# Designing a nanobody against a Streptomyces SH3 domain-containing protein

Target, an SH3 domain-containing protein from Streptomyces: MRMRAKVVTTIAAGLLAAAGMSAPTAAAVGQDTRAPASGQTVTNTWVYTWTSANIRSCASTQCSINYTVPANYELSAICWAHGQWVSQNGVSHDKWVLLGSGSSWIWGGLLKGNQTGNVPNQC

Starting nanobody, numbered sequentially rather than by an antibody scheme: QVQLQESGGGSVQAGGSLRLSCVASGSTSSIRFIDWYRQAPGKQRELVAGIIRSGGTAYGDFVKGRFTISRDNAKNTVYLQMDSLKPEDTAVYYCAALFPVTDRTYDIYWGHGTQVTVSS

The predicted pose of the binder on its target:
């Protein structure tokens, strides 16, 4: 029994150090292990929503919503991973994008561009 | 280099209001956006509100229409109007500024934080 979305969530936690740019130090960012410290340079891809979008705590529509963004919103993205398979607006795939804080995910079908919003690297 | 200074925190009763300010100084013309975050003891830092250069706004799910982010570009200042405050809003509130360095990198800077305490 493997939940793709649960595995992605678990792997994201296990990649704290390996995902370098997404593995921030808690001490450097006031106890948020996923946020970068002041003055730190972060590697990212800028992604843009084509519609309003929920930003979630893990790569699944069952995960709690951290925040919501409108269409044409700009987000900093780190990498993409497999998560819950979503079918919406004629698009169907399981690719989810990890955002710059390291704790927030968006389904790639809500982004302009390809299935990952043109994020090149997998987490 | 950019420096961020928060102000406007303090203690209020539940149902009250506060207005936080974040003033940016230094090389501010390159700031892509300034967001507000908060962190309560023992909790992870979470997005409260964000405003991008084009004026689009985002709010943490817990805000439920109670807070409003706004920007005054002439003063290099971003405001957070907080209404209908609840004890659960007790936290240190930080502003953060993001600066693109290349098309694939950015720098982030945090303010020192301002304490908000909401009593029941």
């Amino acid at each position: 029994m493997r939940m793709r979305a649960k595995v992605v969530t678990t792997i994201a936690a296990g990649l704290l150090a390996a995902a370098g740019m997404s593995a921030p130090t808690a001490a450097a960012v006031g106890q948020d292990t996923r946020a970068p410290a002041s003055g730190q340079t972060v590697t990212n891809t800028w992604v843009y929503t084509w519609t309003s979008a929920n930003i979630r705590s893990c790569a699944s529509t069952q995960c709690s919503i951290n925040y919501t963004v409108p269409a044409n919103y700009e987000l900093s993205a780190i990498c993409w991973a497999h998560g819950q398979w979503v079918s919406q607006n004629g698009v169907s795939h399981d690719k989810w994008v990890l955002l710059g804080s390291g704790s927030s995910w968006i389904w790639g079908g809500l982004l302009k561009g390809n299935q990952t919003g043109n994020v090149p690297n997998q987490c | 280099q950019v420096q961020l200074q928060e102000s406007g925190g303090g203690s209020v009763q539940a149902g009250g209001s506060l207005r936080l300010s974040c003033v940016a100084s230094g090389s501010t013309s390159s700031i892509r956006f300034i967001d507000w975050y908060r962190q309560a003891p023992g909790k992870q830092r979470e997005l409260v509100a964000g405003i991008i250069r084009s004026g689009g706004t985002a709010y943490g799910d817990f805000v439920k229409g109670r807070f409003t982010i706004s920007r005054d570009n002439a003063k290099n200042t971003v405001y957070l109007q907080m209404d209908s405050l609840k004890p659960e809003d007790t936290a240190v509130y930080y502003c953060a500024a993001l600066f693109p360095v290349t098309d694939r990198t950015y720098d982030i800077y945090w303010g020192h934080g301002t304490q908000v305490t909401v009593s029941s």

All complexes here are computer models, so the binding outcomes drawn from them are predictions, not measurements.

## Round 1

Problem: What happens when the nanobody's Asp107, in CDR3, is changed to Thr?

Solution: The variant is predicted to bind more tightly and becomes the parent sequence. Asp107 touches and hydrogen-bonds to target Thr41. In a shifted pose, threonine gives up that bond but lies against target Gly39, Gln40 and Thr41, suggesting that a neutral side chain fits this stretch better.

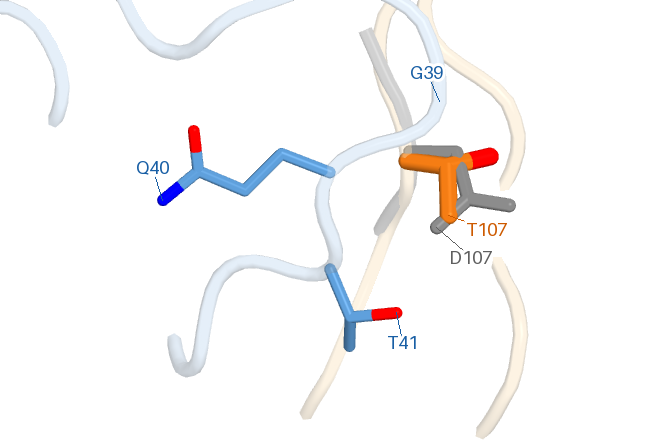
Asp107 to Thr, with the old side chain gray, the new one orange and target Gly39, Gln40 and Thr41 blue. Throughout, dashed lines are the polar contacts of just the one model drawn; the text follows the consensus of the predictions, so the two can differ.

## Round 2

Problem: How do Gly50 to Ala in CDR2 and Tyr109 to Leu in CDR3 fare together?

Solution: Predicted binding is much weaker, so the parent sequence stays. Beforehand, Gly50 grazes target Tyr73 and Tyr109 rests on target Gly39. The variant cannot be placed reliably on the target, leaving its contacts and the cause uncertain.

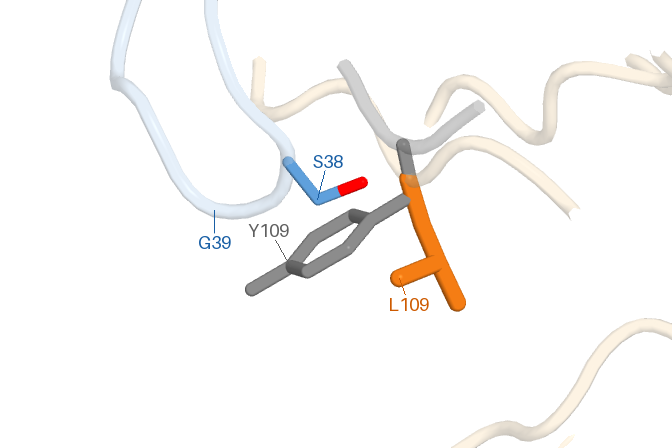
Tyr109 to Leu, with target Ser38 and Gly39.

## Round 3

Problem: What does Ile51 to Leu in CDR2 do?

Solution: This nanobody is predicted to bind far more weakly and is dropped. Either residue only brushes target Tyr73. Elsewhere, binder Thr107 leaves target Thr41 while binder Trp110 meets target Ser38. These small differences do not explain so large a loss.

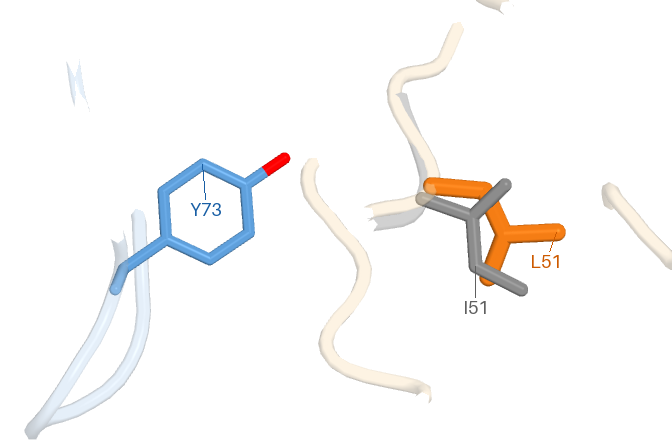
Ile51 to Leu, with target Tyr73.

## Round 4

Problem: What follows from Leu98 to Tyr and Tyr106 to Ala, both in CDR3?

Solution: Tighter binding is predicted, and both changes carry forward. As the pose shifts, position 98 moves from target Trp46 to Ser76. Ala106 keeps the backbone hydrogen bond to target Val42 and contact with Asn44, but sheds tyrosine's packing against Val42, Trp46 and Ser76. Shrinking one side chain may make room for the other, though neither change is tested alone.

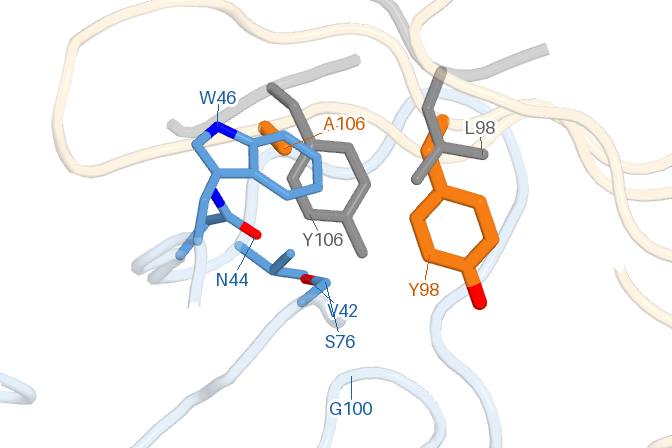
Leu98 to Tyr and Tyr106 to Ala, with target Val42, Asn44, Trp46 and Ser76.

## Round 5

Problem: How does binding respond to Ala106 to His and Ile108 to His in CDR3?

Solution: The variant is predicted to bind much more weakly, and neither change is kept. His106 hydrogen-bonds to target Ser76, and its backbone partner moves from target Val42 to Asn44. Position 108 trades contact with target Pro36 and a backbone bond to Gly39 for contact with Val42. The loop appears to slide along the target, with new contacts that may not repay those lost.

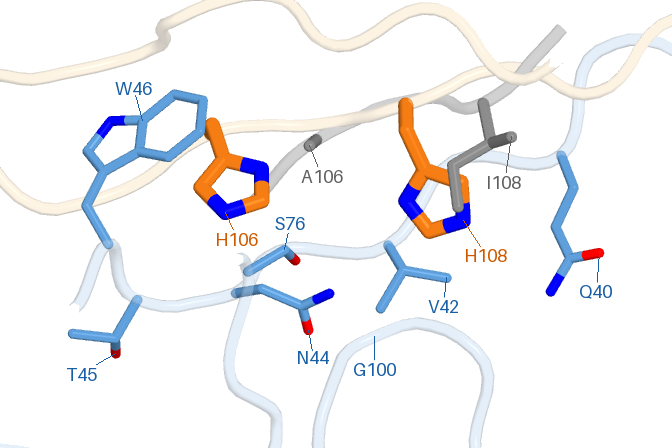
Ala106 to His and Ile108 to His, with target Val42, Asn44, Trp46 and Ser76.

## Round 6

Problem: What is the effect of Tyr98 to Lys in CDR3?

Solution: Predicted binding is about the same, so Tyr98 stays. Lysine keeps contact with target Ser76, adds a hydrogen bond to it and reaches Trp46. The shifted pose also separates binder Tyr37 from target Ser101 and binder Ile108 from target Pro36, perhaps cancelling the gain.

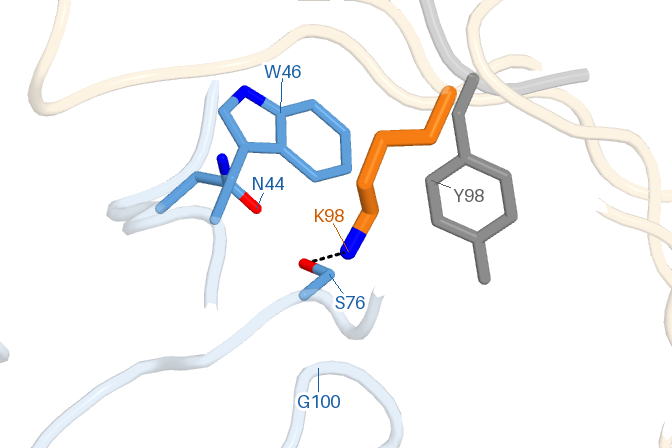
Tyr98 to Lys, with target Trp46 and Ser76.

## Round 7

Problem: What comes of Arg32 to Lys in CDR1 with Arg104 to Leu in CDR3?

Solution: Much weaker binding is predicted, and the pair is discarded. Lys32 preserves the salt bridge to target Glu74 and packing against Trp46, but lacks arginine's hydrogen bond to Tyr48, possibly because its reach is shorter. Leu104 loses a backbone bond to target Asn44 and contact with Pro120. Either change could be responsible.

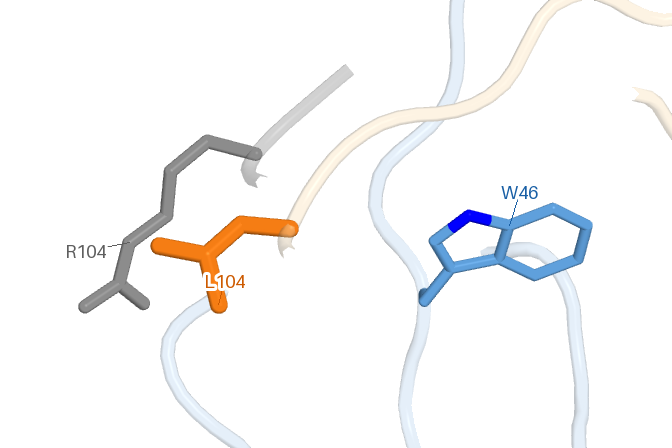
Arg104 to Leu, with target Trp46 and the old binder overlaid on the new pose.

## Round 8

Problem: How do Tyr98 to Leu and Ile108 to Met in CDR3 compare with the parent sequence?

Solution: The variant is predicted to bind more weakly and is set aside. Leu98 touches target Trp46 as well as Ser76. Met108 also settles on target Ser76, abandoning Pro36 and the backbone bond to Gly39. Binder Arg104 loses its backbone bond to target Asn44, so disturbed loop pairing is a plausible cause.

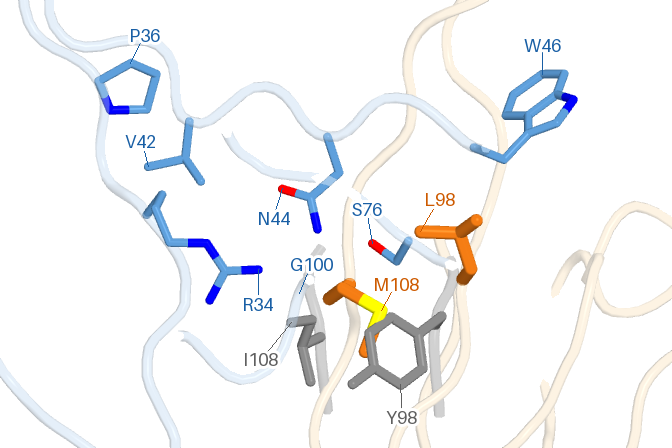
Tyr98 to Leu and Ile108 to Met, with target Pro36, Trp46 and Ser76.

## Round 9

Problem: What happens with Tyr98 to Arg and Tyr109 to Phe in CDR3?

Solution: The nanobody is predicted to bind about as tightly, and the parent sequence stands. Arg98 adds hydrogen bonds to target Asn44 and Ser76 and contact with Trp46, while Phe109 adds target Ser38 to Gly39. Losses elsewhere, including binder Thr107's hydrogen bond to target Thr41, may offset these gains.

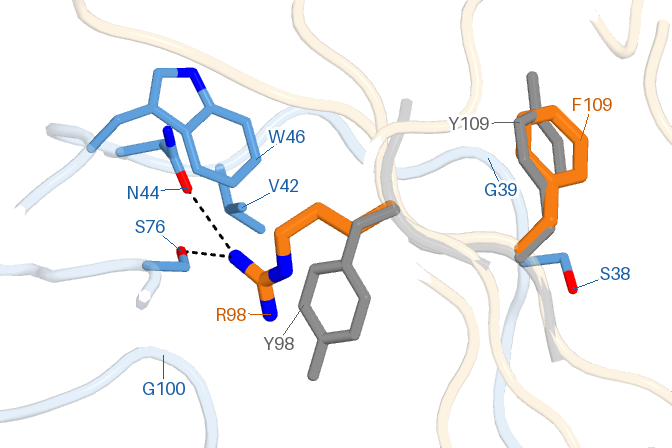
Tyr98 to Arg and Tyr109 to Phe, with target Ser38, Gly39, Asn44 and Ser76 and the old binder overlaid on the new pose.

## Round 10

Problem: What results from Phe33 to Ser in CDR1 and Ala58 to Pro in CDR2?

Solution: Predicted binding falls sharply, and both are dropped. In the parent sequence, Phe33 lies against target Trp46 and Ala58 against target Tyr73. Serine may remove useful hydrophobic surface and proline may strain the backbone, but no dependable model of the complex emerges to support either idea.

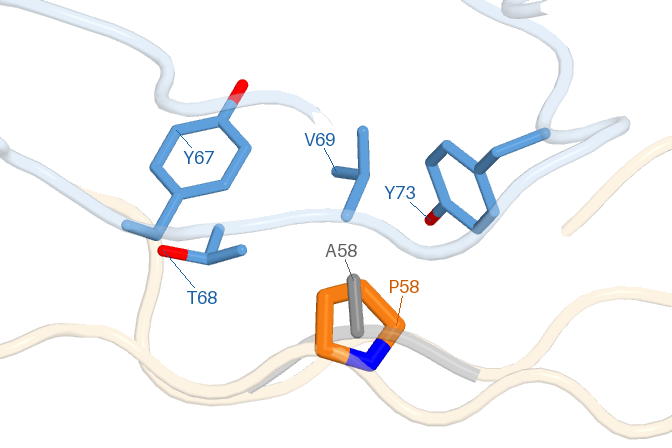
Ala58 to Pro, with target Tyr67, Thr68, Val69 and Tyr73.

## Round 11

Problem: What do Tyr59 to Gln in CDR2 and Asp103 to Glu in CDR3 do?

Solution: Predicted binding is essentially unchanged, and neither is adopted. Before and after, position 59 only skims target Tyr67 and Thr68, and position 103 target Asn44. Their marginal placement probably explains the tolerance.

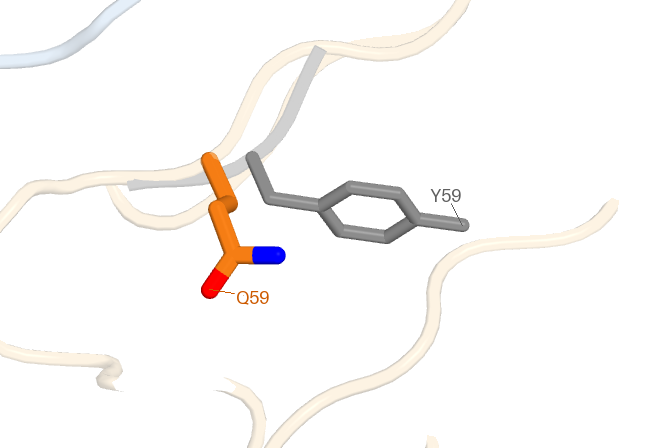
Tyr59 to Gln, with no target residue near enough to draw.

## Round 12

Problem: How do Phe33 to Ile in CDR1 and Pro100 to Ala in CDR3 fare?

Solution: The variant is predicted to bind more tightly and becomes the parent sequence. Both positions stay on target Trp46, and Ile33 also reaches target Glu74 and Leu75. The pose shifts, pairing the backbones of binder Arg104 and Ala106 with target Trp46 and Asn44, respectively. A better-fitting branched side chain, a loop freed from proline, or both could contribute.

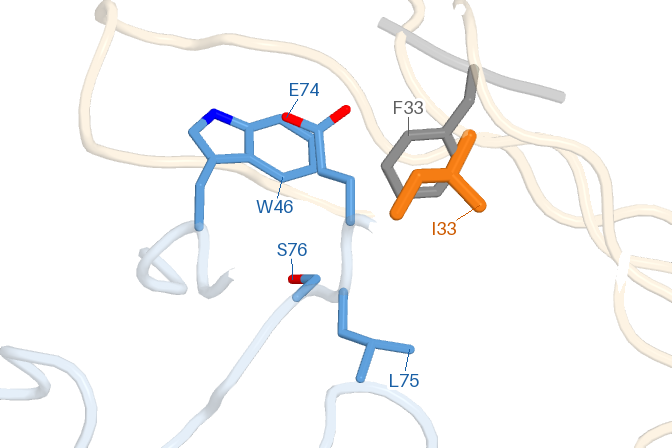
Phe33 to Ile, with target Trp46, Glu74 and Leu75.

## Round 13

Problem: What follows from Thr57 to Pro in CDR2 and Tyr98 to Lys in CDR3?

Solution: Far weaker binding is predicted, so neither carries forward. Position 57 loses its faint contact with target Pro70 and Tyr73, and binder Gly50 loses its backbone hydrogen bond to that tyrosine. Lys98 retains target Trp46 and Ser76 but not Gly100. Since lysine is neutral in round 6, albeit in an earlier parent sequence, the rigid proline is the likelier cause.

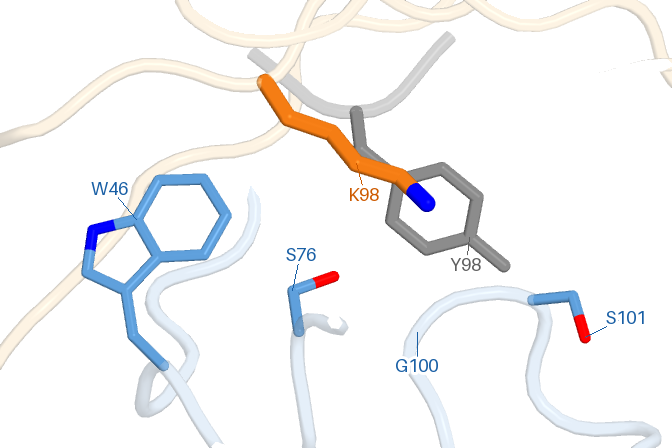
Tyr98 to Lys, with target Trp46, Ser76 and Gly100.

## Round 14

Problem: What is the effect of Arg104 to Thr in CDR3?

Solution: Predicted binding holds steady, and Arg104 remains. Both residues hydrogen-bond to target Trp46 backbone to backbone, a contact that appears not to need arginine's length or charge.

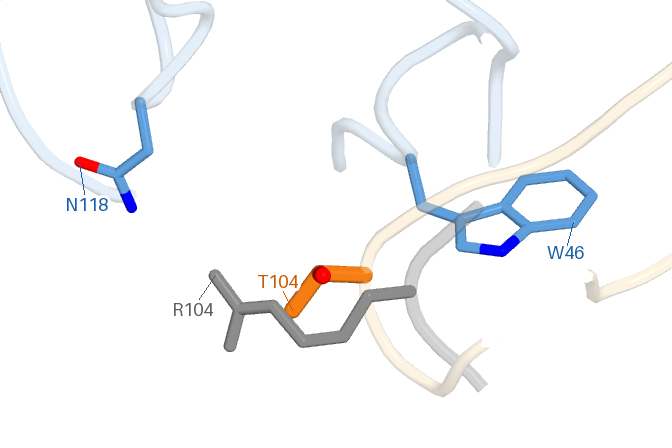
Arg104 to Thr, with target Trp46 and Asn118.

## Round 15

Problem: What comes of Gly56 to Leu in CDR2 with Phe99 to Val in CDR3?

Solution: This nanobody is predicted to bind more tightly, and both changes are kept. Where Gly56 hardly reaches target Tyr73, leucine covers target Pro70, Asn72 and Tyr73. Position 99 stays at the fringe of target Trp46. Hydrophobic packing against the proline and tyrosine rings is a plausible explanation, but the two changes are not separated.

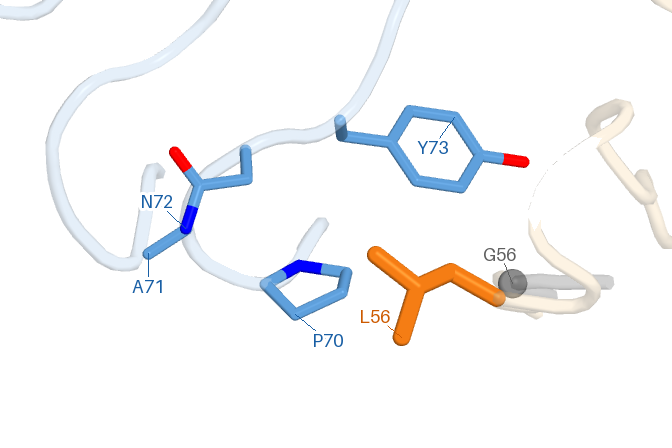
Gly56 to Leu, with target Pro70, Asn72 and Tyr73.

## Round 16

Problem: How does binding respond to Ile51 to Asp and Leu56 to Tyr in CDR2?

Solution: The variant is predicted to bind much more weakly and is discarded. Tyr56 exchanges contact with target Asn72 for a hydrogen bond to the backbone of target Thr68. Position 51 still only grazes target Tyr73, but binder Gly50 loses its bond to that residue and Ile52 its packing. A charge at 51 may unsettle the loop.

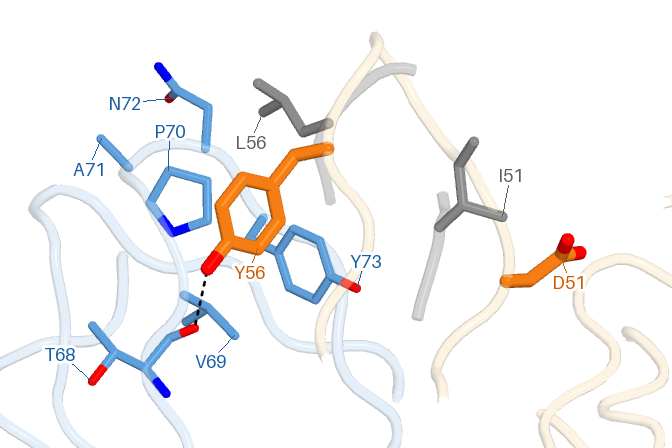
Ile51 to Asp and Leu56 to Tyr, with target Thr68, Pro70, Asn72 and Tyr73.

## Round 17

Problem: What happens with Leu56 to Tyr in CDR2 and Ala106 to Asn in CDR3?

Solution: Predicted binding is about level, so the parent sequence stays. Tyr56 holds target Pro70 and Tyr73 but not Asn72, and binder Gly50 again loses its backbone bond. Asn106 keeps alanine's packing and adds hydrogen bonds to target Asn44 and Ser76. This points to Asp51 as the main liability in round 16, unless Asn106 is compensating here.

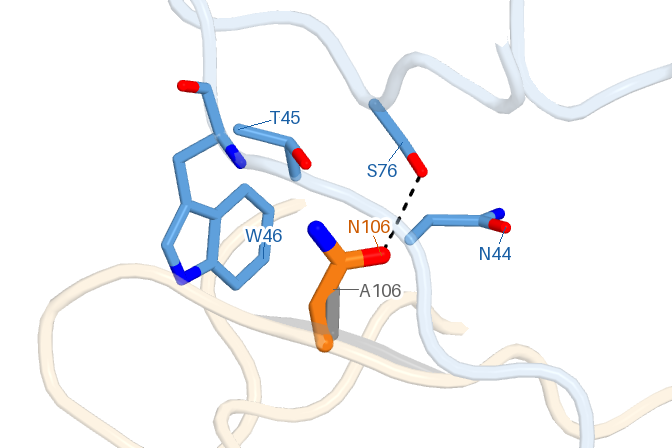
Ala106 to Asn, with target Asn44, Trp46 and Ser76.

## The best design and what the target wants

The round 15 design is the best overall. It has a confidently modelled interface and is predicted to bind far more tightly than the start. It carries Phe33 to Ile, Gly56 to Leu, Leu98 to Tyr, Phe99 to Val, Pro100 to Ala, Tyr106 to Ala and Asp107 to Thr.

Final nanobody: QVQLQESGGGSVQAGGSLRLSCVASGSTSSIRIIDWYRQAPGKQRELVAGIIRSGLTAYGDFVKGRFTISRDNAKNTVYLQMDSLKPEDTAVYYCAAYVAVTDRTATIYWGHGTQVTVSS

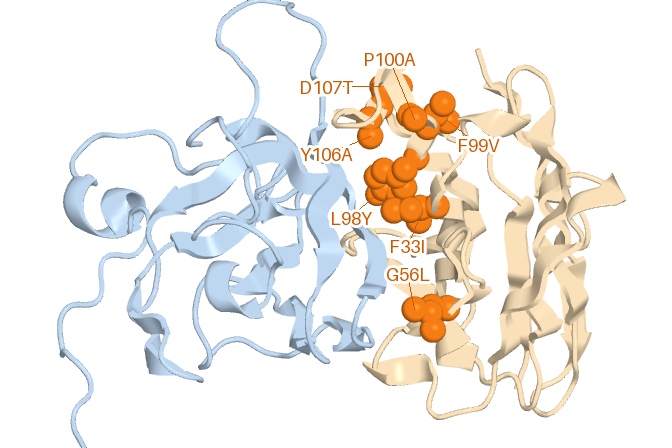
The final complex, with the target pale blue, the binder pale orange and the changed side chains as orange spheres.

The predictions favor covering two aromatic residues of the target, Trp46 and Tyr73. Around Trp46, the binder places aliphatic Ile33, small Ala100 and Ala106, and Tyr98, where long basic side chains can also serve. Binder Arg32 joins them and bonds to target Glu74 and Tyr48. Around Tyr73, the binder uses nonpolar Ile52, Leu56 and Ala58 and the backbone of Gly50, while framework Leu47 and Asp61 meet target Tyr67 and Asn66.

The predictions also favor threonine over aspartate at binder position 107, and keeping Ile51 despite its minimal contact. On the less certain evidence of paired changes, they disfavor proline at 57 or 58, serine at 33, and replacing Arg32, Gly50 or Ile108. Extra hydrogen bonds to target Ser76 bring no predicted gain in the variants that make them.